Reading the interface between a minibinder and a DUF433 protein

The target is a DUF433 domain-containing protein from a Thermoleophilia bacterium. Its binding site is mostly helical, with neighboring loops and a little strand.

Target sequence: MSNPLSLRLQGDALQRLWFQAKLAGMPPRTLAQRMLEEALRMAEHPEIRFSTGPTGRRATLRGCGLDVWEVVQVLRANSNDAAEVAASLEVPQQWIEACVAYYGAHPEEIDERLELERLEGERGLAAYQAGLDRLTG

Starting binder, 94 residues: SEEEVRREVLEEARRVARDPGFRENLKFILESPNPQEGIALLRARINQVLRRNGVDIADFARRNYVSDPSLSSRSAADSMLFALVDRLRREFER

In silico complex, binder last:
Amino acid sequence: MSNPLSLRLQGDALQRLWFQAKLAGMPPRTLAQRMLEEALRMAEHPEIRFSTGPTGRRATLRGCGLDVWEVVQVLRANSNDAAEVAASLEVPQQWIEACVAYYGAHPEEIDERLELERLEGERGLAAYQAGLDRLTG
Amino acid sequence: SEEEVRREVLEEARRVARDPGFRENLKFILESPNPQEGIALLRARINQVLRRNGVDIADFARRNYVSDPSLSSRSAADSMLFALVDRLRREFER
């Protein structure tokens, strides 16, 4: 059972929320919930930020532009060896460990992203190979 | 400039090909059961270069490697990365 929280917003904060929600193309309640969740996650994971790109909202490392799912994928390709991955990506090992901690806390988010990337990768390979086949046909 | 970014991308791809783990698998990435895992390091390093230059990887791929407008942004980016793998394989087989 959830217990709703009611807040008195000061000044023009509600108006600013509605304006930002209109710009983002979503209901203001939805944007507020996302903003609060992301703020809580950033307090819990100080190395992590959130960005909007062509593929949606993404958890990213604050210092280098790597997405958390990208780091997890590199870990999987390298026997989950954080020190080796840090060397290969030329970043401090603590940033790799921060991605592992974020993944441990939010596995469904990262697993869903990894599955989407797997499917898109199959399409990308097929498109590349189809292009080569037309050049030879 | 776009030409300088293209040069930086190729230079970074060559640096990735010198990584011992990546180089060991380079010949087999396109035939592996998980080609997207095989390009994971390359994707991450190329994306770092492009982001430092303020360039989106899918936009870069569409301008320089992939003209098919029906591909999603992610598929276009990966198609470029597979083309880079093929190029790296040829360079390292001499």
């Amino acid at each position: 059972m959830s217990n709703p929280l009611s807040l008195r917003l000061q000044g023009d904060a509600l108006q600013r929320l509605w304006f930002q929600a209109k710009l983002a193309g979503m209901p203001p309640r939805t944007l507020a919930q996302r903003m609060l969740e992301e703020a809580l996650r950033m307090a819990e994971h100080p190395e992590i930020r959130f960005s909007t790109g062509p593929t949606g909202r993404r958890a990213t490392l604050r210092g280098c532009g790597l997405d958390v799912w990208e780091v997890v994928q590199v870990l999987r390709a390298n026997s989950n060896d954080a020190a080796e991955v840090a060397a290969s990506l030329e970043v401090p090992q603590q940033w790799i460990e921060a991605c592992v901690a974020y993944y441990g806390a939010h596995p469904e988010e990262i697993d869903e992203r990894l599955e989407l990337e797997r499917l898109e990768g199959e399409r990308g390979l097929a498109a590349y190979q189809a292009g080569l086949d037309r050049l030879t046909g | 400039s776009e030409e300088e970014v293209r040069r930086e991308v190729l230079e970074e791809a060559r640096r990735v090909a010198r990584d011992p783990g990546f180089r060991e698998n380079l010949k087999f990435i396109l035939e592996s059961p998980n080609p997207q895992e095989g390009i994971a390091l390359l994707r991450a390093r190329i994306n770092q270069v492009l982001r430092r230059n303020g360039v989106d990887i899918a936009d870069f791929a569409r301008r320089n490697y992939v003209s098919d407008p029906s591909l999603s942004s992610r598929s276009a980016a990966d198609s470029m990365l597979f083309a880079l793998v093929d190029r790296l394989r040829r360079e390292f087989e001499r």

The binder's helix 3 lies across the target's Trp69, Glu70 and Leu89, while its helix 5 follows the target helix running through Glu117 and Tyr128. Every structure and binding effect here comes from computation, and none is measured. Swaps are always in the binder, and each mutant is built from and compared with the best design so far, initially the starting binder.

What happens with Arg43Pro and Arg51Gln in helix 3, plus Arg74Gln and Phe82Leu in helix 5? Prediction: the modelled interface deteriorates sharply. No reliable pose emerges, so the new contacts are unknown. The swaps remove salt bridges to the target's Asp67, Glu70 and Glu117, and proline, lacking a backbone NH, may disrupt the helix.

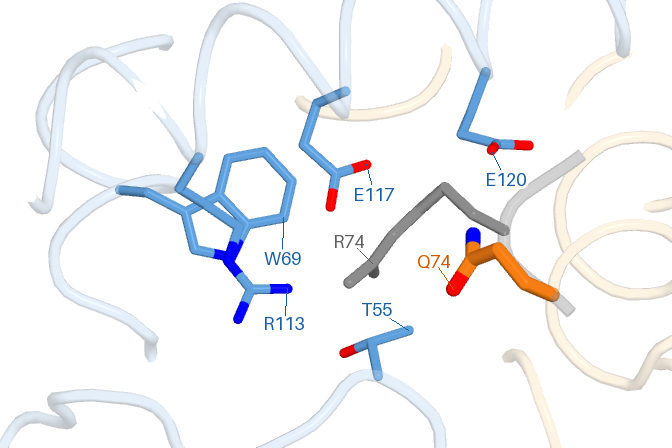
Arg74Gln overlaid on the earlier pose near Arg113, Glu117 and Glu120, with the old side chain gray, the new one orange and target residues blue. Here and below, any dashes link polar atoms that lie close in one sampled model; some don't hold up in repeat predictions, and the text doesn't count them.

How do Arg43Tyr, Arg51Lys, Ser79Arg and Ala83Leu fare? Prediction: the mutant scores below the starting binder. Tyr43 still leans on the target's Trp69 but gives up the hydrogen bond to Gln73. Lys51 keeps the salt bridge to target Glu70 and loses the one to Asp67. Helix 5 sheds contacts nearby, perhaps displaced by the bulkier residues at 79 and 83.

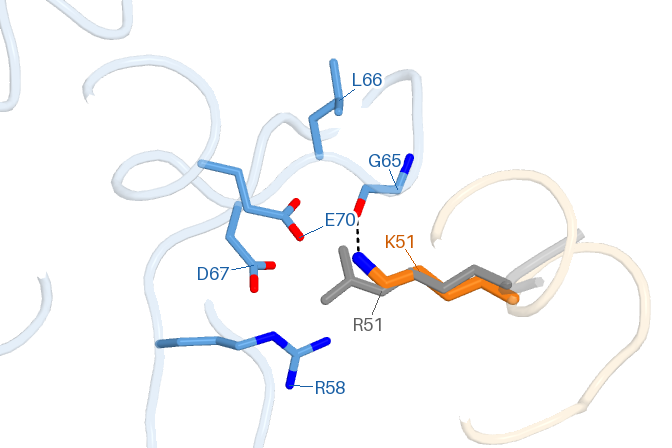
Arg51Lys beside the target's Arg58, Gly65, Asp67 and Glu70.

What about Leu41Gly in helix 3 with Asp59Ser in helix 4? Prediction: affinity decreases in the model. Leu41 rests against the target's Ser88 and Leu89, whereas glycine only grazes Val74. Position 59 makes no lasting contact either way, so lost packing and glycine's poor fit in helices are the likelier causes.

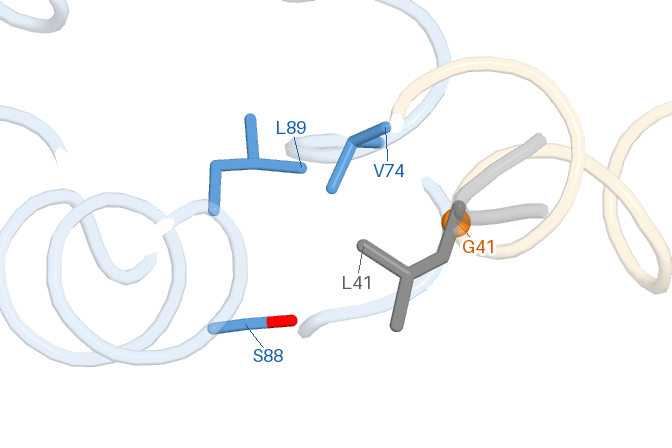
Leu41Gly with the target's Val74, Ser88 and Leu89.

And Leu41Asp with Asp86Gly in helix 5? Prediction: the calculation disfavors the pair. Asp41 trades leucine's packing for a hydrogen bond to the target's Asn78, while Gly86 loses the hydrogen bond to target Tyr128. The binder's Arg45 also loses its salt bridge to target Glu90.

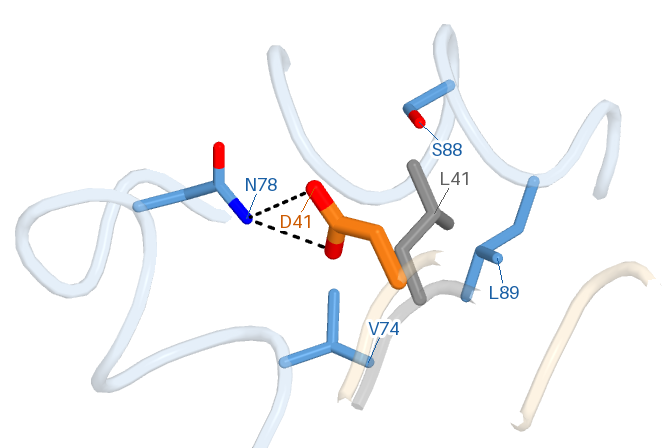
Leu41Asp with the target's Asn78, Ser88 and Leu89.

What do the loop swaps Leu71Ile and Ser72Ala do alongside Arg74Ile and Phe82Leu? Prediction: the modelled interface deteriorates. Ile71 hardly reaches the target's Ala127, and Ala72 lacks the hydroxyl that bonded to Glu120. Ile74 finds packing on target Thr55 and Leu116 but cannot pair with Glu117, and Leu82 covers less of the target helix than phenylalanine.

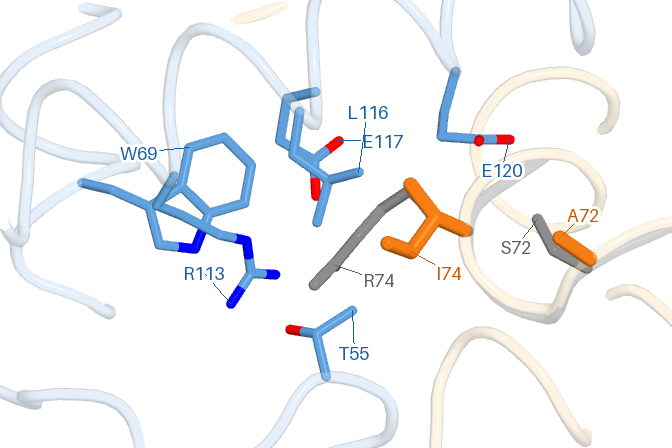
Arg74Ile and Ser72Ala near the target's Thr55, Leu116, Glu117 and Glu120.

How does Ala40Gln in helix 3 combine with Asp78Asn in helix 5? Prediction: the mutant scores far below the starting binder. Gln40 still touches the target's Gln73 and Val74, and Asn78 shifts its hydrogen bond from the backbone of target Gly121 to that of Glu120. The binder's Leu41 and Arg43 each lose contacts, suggesting crowding at position 40, though this hardly explains so large a drop.

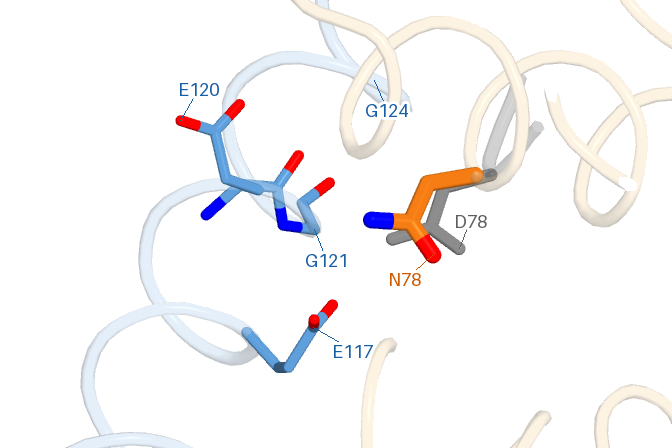
Asp78Asn beside the target's Glu120 and Gly121.

What follows from Ala40Tyr with Ser72Leu? Prediction: the calculation strongly disfavors them. The binder has no dependable placement. Plausibly, tyrosine is too large for alanine's spot against the target's Gln73 and Val74, and leucine cannot replace serine's hydrogen bond to Glu120.

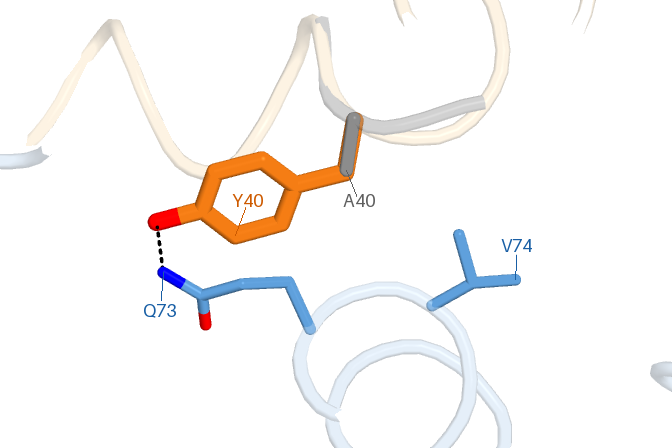
Ala40Tyr with the target's Gln73 and Val74.

What about Gln36Lys and Arg51His, both in helix 3? Prediction: the modelled interface improves, and this becomes the best design so far. Lys36 keeps glutamine's contact with the target's Arg118 and adds packing on Trp69 and a salt bridge to Glu117. His51 gives up arginine's salt bridges but settles against target Cys64 and Gly65, without a full positive charge near Arg58. The binder's Arg43 now pairs with target Glu70. Either swap could be responsible.

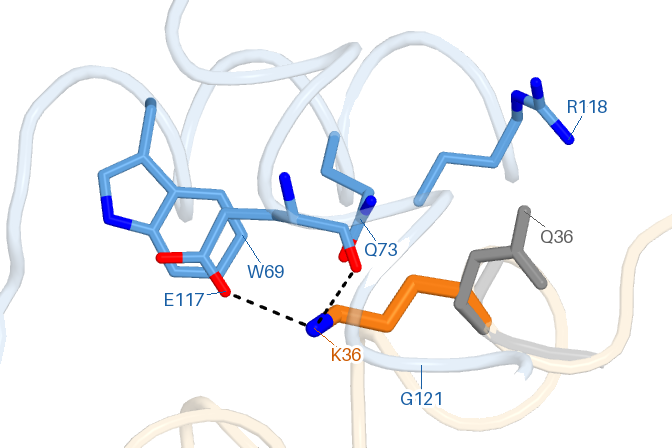
Gln36Lys with the target's Trp69, Glu117 and Arg118.

With those carried forward, how do Pro35Ser in helix 3 and Leu71Gly fare? Prediction: computed affinity decreases. Ser35 only brushes the target's Leu125, where proline packed, and Gly71 leaves Ala127 altogether. Both remove nonpolar surface, and the binder's Ser72 also loses its bond to target Glu120.

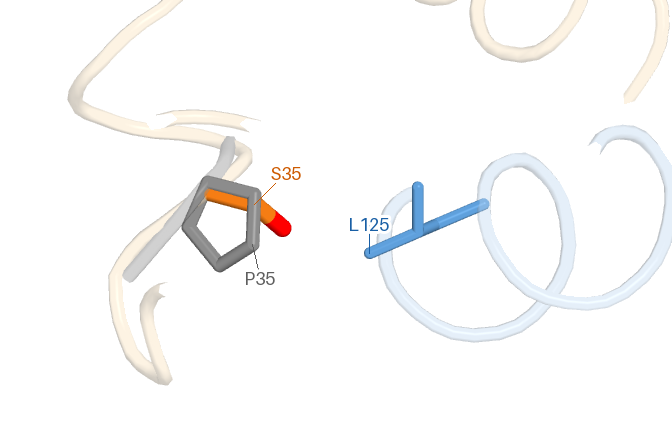
Pro35Ser beside the target's Leu125.

What happens with Ser79Lys and Phe82Arg in helix 5? Prediction: the mutant scores below the best design so far. Arg82 gains a salt bridge to the target's Glu122, but the packing on Gly124, Leu125 and Tyr128 is gone, and Lys79 also leaves Gly124. Long charged side chains seem a poor match for this uncharged patch.

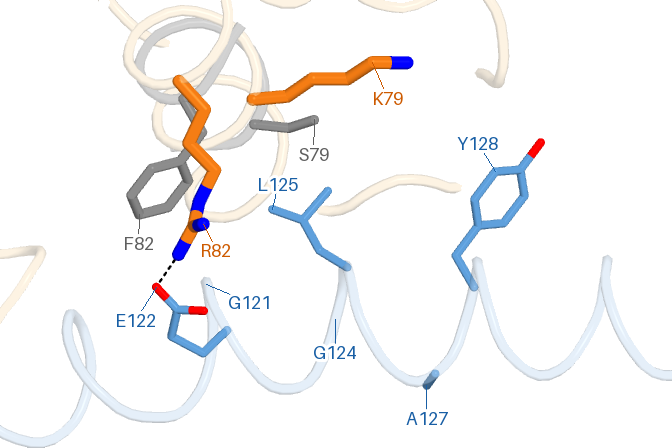
Phe82Arg and Ser79Lys near the target's Glu122, Gly124, Leu125 and Tyr128.

How about Leu30Val in helix 2, Glu37Phe in helix 3, Arg74Leu and Phe82Trp? Prediction: the calculation disfavors this set. Leu74 retains arginine's packing but neither its salt bridge to the target's Glu117 nor its hydrogen bond to Thr55. Trp82 loses touch with target Gly124, Phe37 with Arg76, and Val30 with Leu125. The blame cannot be divided among them.

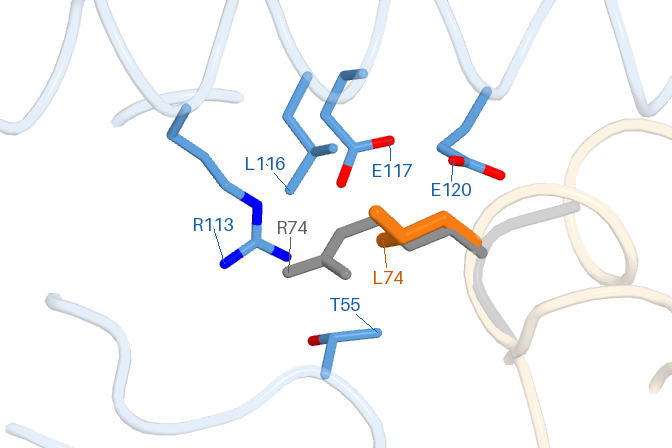
Arg74Leu among the target's Thr55, Leu116, Glu117 and Glu120.

What do Leu30Ala, Arg43Lys, Gln48Arg and Ala83Ile do together? Prediction: computed affinity decreases steeply. Lys43 keeps the charge yet scarcely meets the target's Trp69 and Glu70, which suggests that arginine's reach and flat tip matter. Arg48, in helix 3, adds a hydrogen bond to the backbone of target Cys64, while Ala30 and Ile83 pack on Leu125 and Tyr128 respectively. The binder's Asn47 loses its bond to target Glu70.

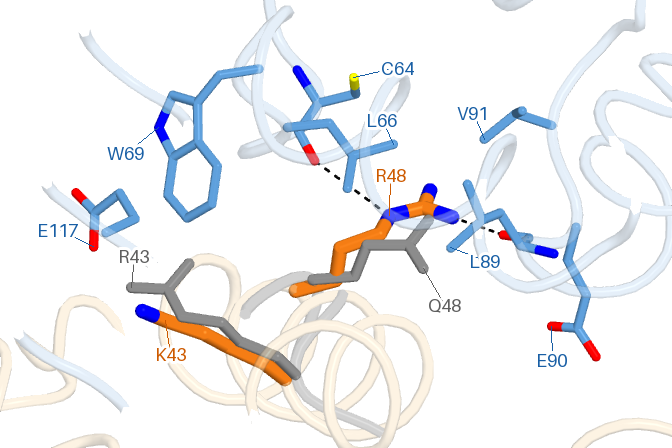
Gln48Arg and Arg43Lys with the target's Cys64, Trp69, Glu70 and Leu89.

And Ala40Gln paired with Arg43Gln? Prediction: the modelled interface deteriorates. Gln40 extends to the target's Ala77 as the binder's Glu37 loses contact there. Gln43 stays on target Trp69 but, being neutral, forms no salt bridge with Glu70.

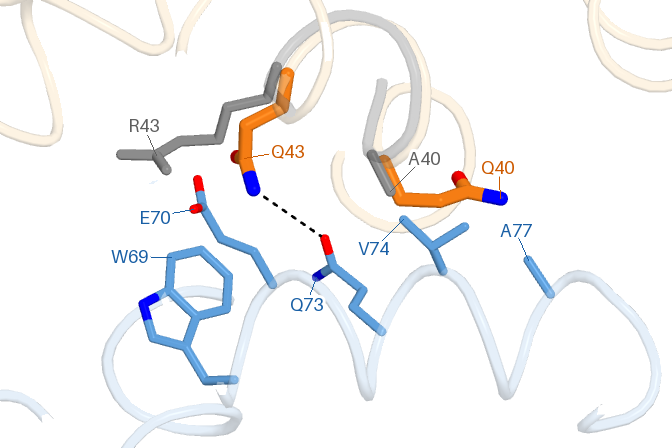
Ala40Gln and Arg43Gln near the target's Trp69, Glu70, Gln73 and Ala77.

What comes of Arg43Leu and Asn47Val, a helical turn apart? Prediction: the mutant scores far below the best design so far. The model cannot settle on a pose. Both original residues bond to the target's Glu70, so hydrocarbon replacements may leave that carboxylate covered but without a partner.

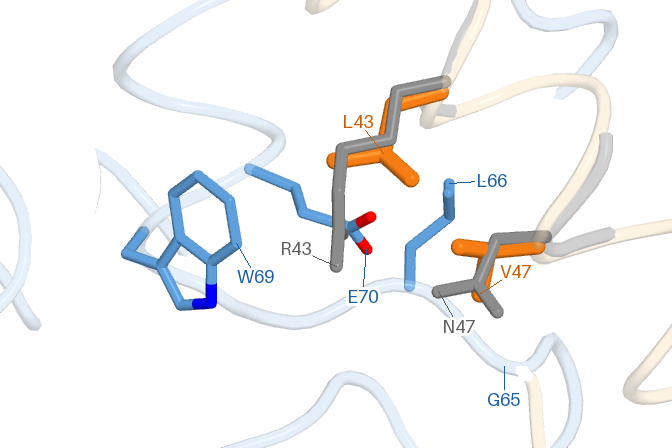
Arg43Leu and Asn47Val overlaid on the earlier pose near the target's Gly65, Trp69 and Glu70.

How do Ser73Asn and Asp78Tyr fare in helix 5? Prediction: computed affinity decreases. Tyr78 removes a negative charge near the target's Glu117, hydrogen-bonds to it and packs along Glu120 and Gly121. However, the binder's Lys36 loses its bonds to Glu117, possibly through competition with the tyrosine, and Asn73 loosens serine's contact with target Pro54.

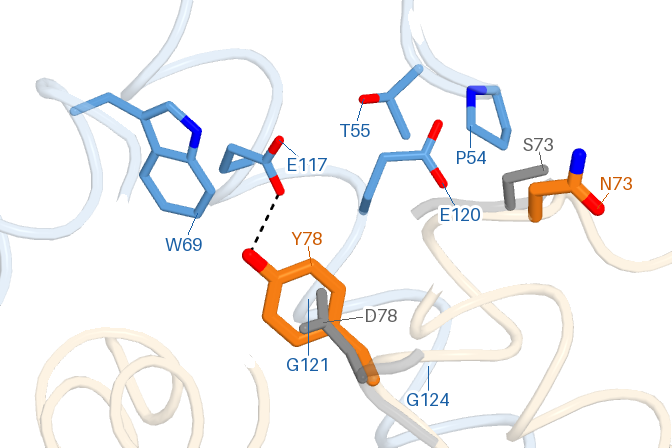
Asp78Tyr and Ser73Asn near the target's Pro54, Glu117, Glu120 and Gly121.

What about Lys36Glu with Ser79Val? Prediction: the pair is disfavored by the calculation. Glu36 keeps only the contact with the target's Arg118, and its charge presumably suits nearby Glu117 poorly. Val79 adds packing on target Tyr128, but the binder's Arg43 loses its salt bridge to Glu70.

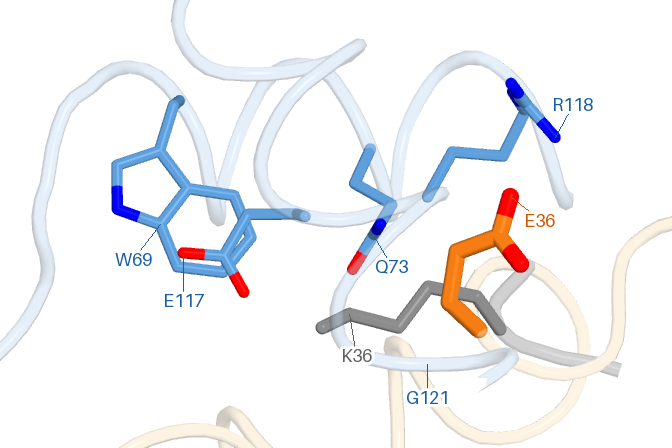
Lys36Glu with the target's Trp69, Glu117 and Arg118.

What happens with Lys36Gln, Asn47Ser, the loop swap Val55Leu and Asp78Tyr? Prediction: computed affinity increases, making this the best design so far. Gln36 retains just the contact with the target's Arg118, while Tyr78 bonds to Glu117 and packs as it did before. Ser47 preserves the hydrogen bond to target Glu70, and Leu55, like valine, has no stable target contact. Tyrosine may work better once Lys36 no longer competes for Glu117, but Ser73 is also intact here, and no mutant separates these effects.

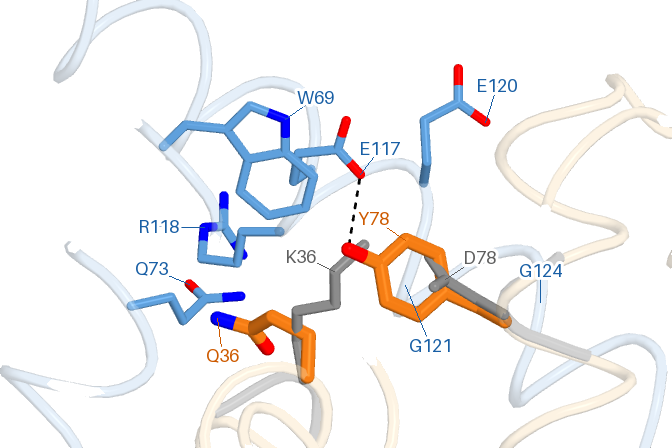
Asp78Tyr and Lys36Gln with the target's Glu117, Arg118, Glu120 and Gly121.

That mutant is the best overall, scoring far above the start with a confidently modelled interface. It carries Asn47Ser, Arg51His, Val55Leu and Asp78Tyr, with position 36 back to glutamine.

Final sequence: SEEEVRREVLEEARRVARDPGFRENLKFILESPNPQEGIALLRARISQVLHRNGLDIADFARRNYVSDPSLSSRSAAYSMLFALVDRLRREFER

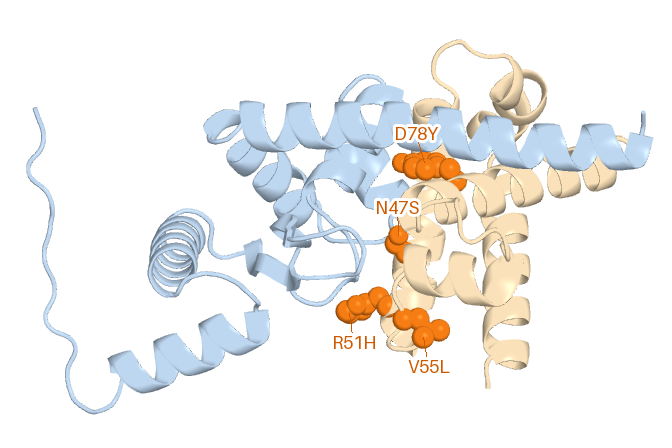
The final complex, with the target pale blue, the binder pale orange and side chains that differ from the start as orange spheres.

What does this target want from a binder? Swaps always came in groups, so the lessons are inferences. On helix 3, the predictions favor a small residue at 40, leucine at 41, and arginine at 43 to span the target's Trp69 and Glu70. They also favor a hydrogen-bond donor at 47 and histidine at 51, with Arg45 left to pair with target Glu90.

In and around helix 5, they favor Leu71 for packing, Ser72 for bonding to target Glu120, and Arg74 for pairing with Glu117. That glutamate also takes a partner from Lys36 or Tyr78, though apparently not both. Phe82, flanked by small residues at 79 and 83, suits the target's Gly124, Leu125 and Tyr128, with Asp86 bonding to that tyrosine. The calculations argue against bulk at 40, glycine in place of packing side chains, long charged residues on the uncharged patch, and stripping the target's glutamates of their polar partners.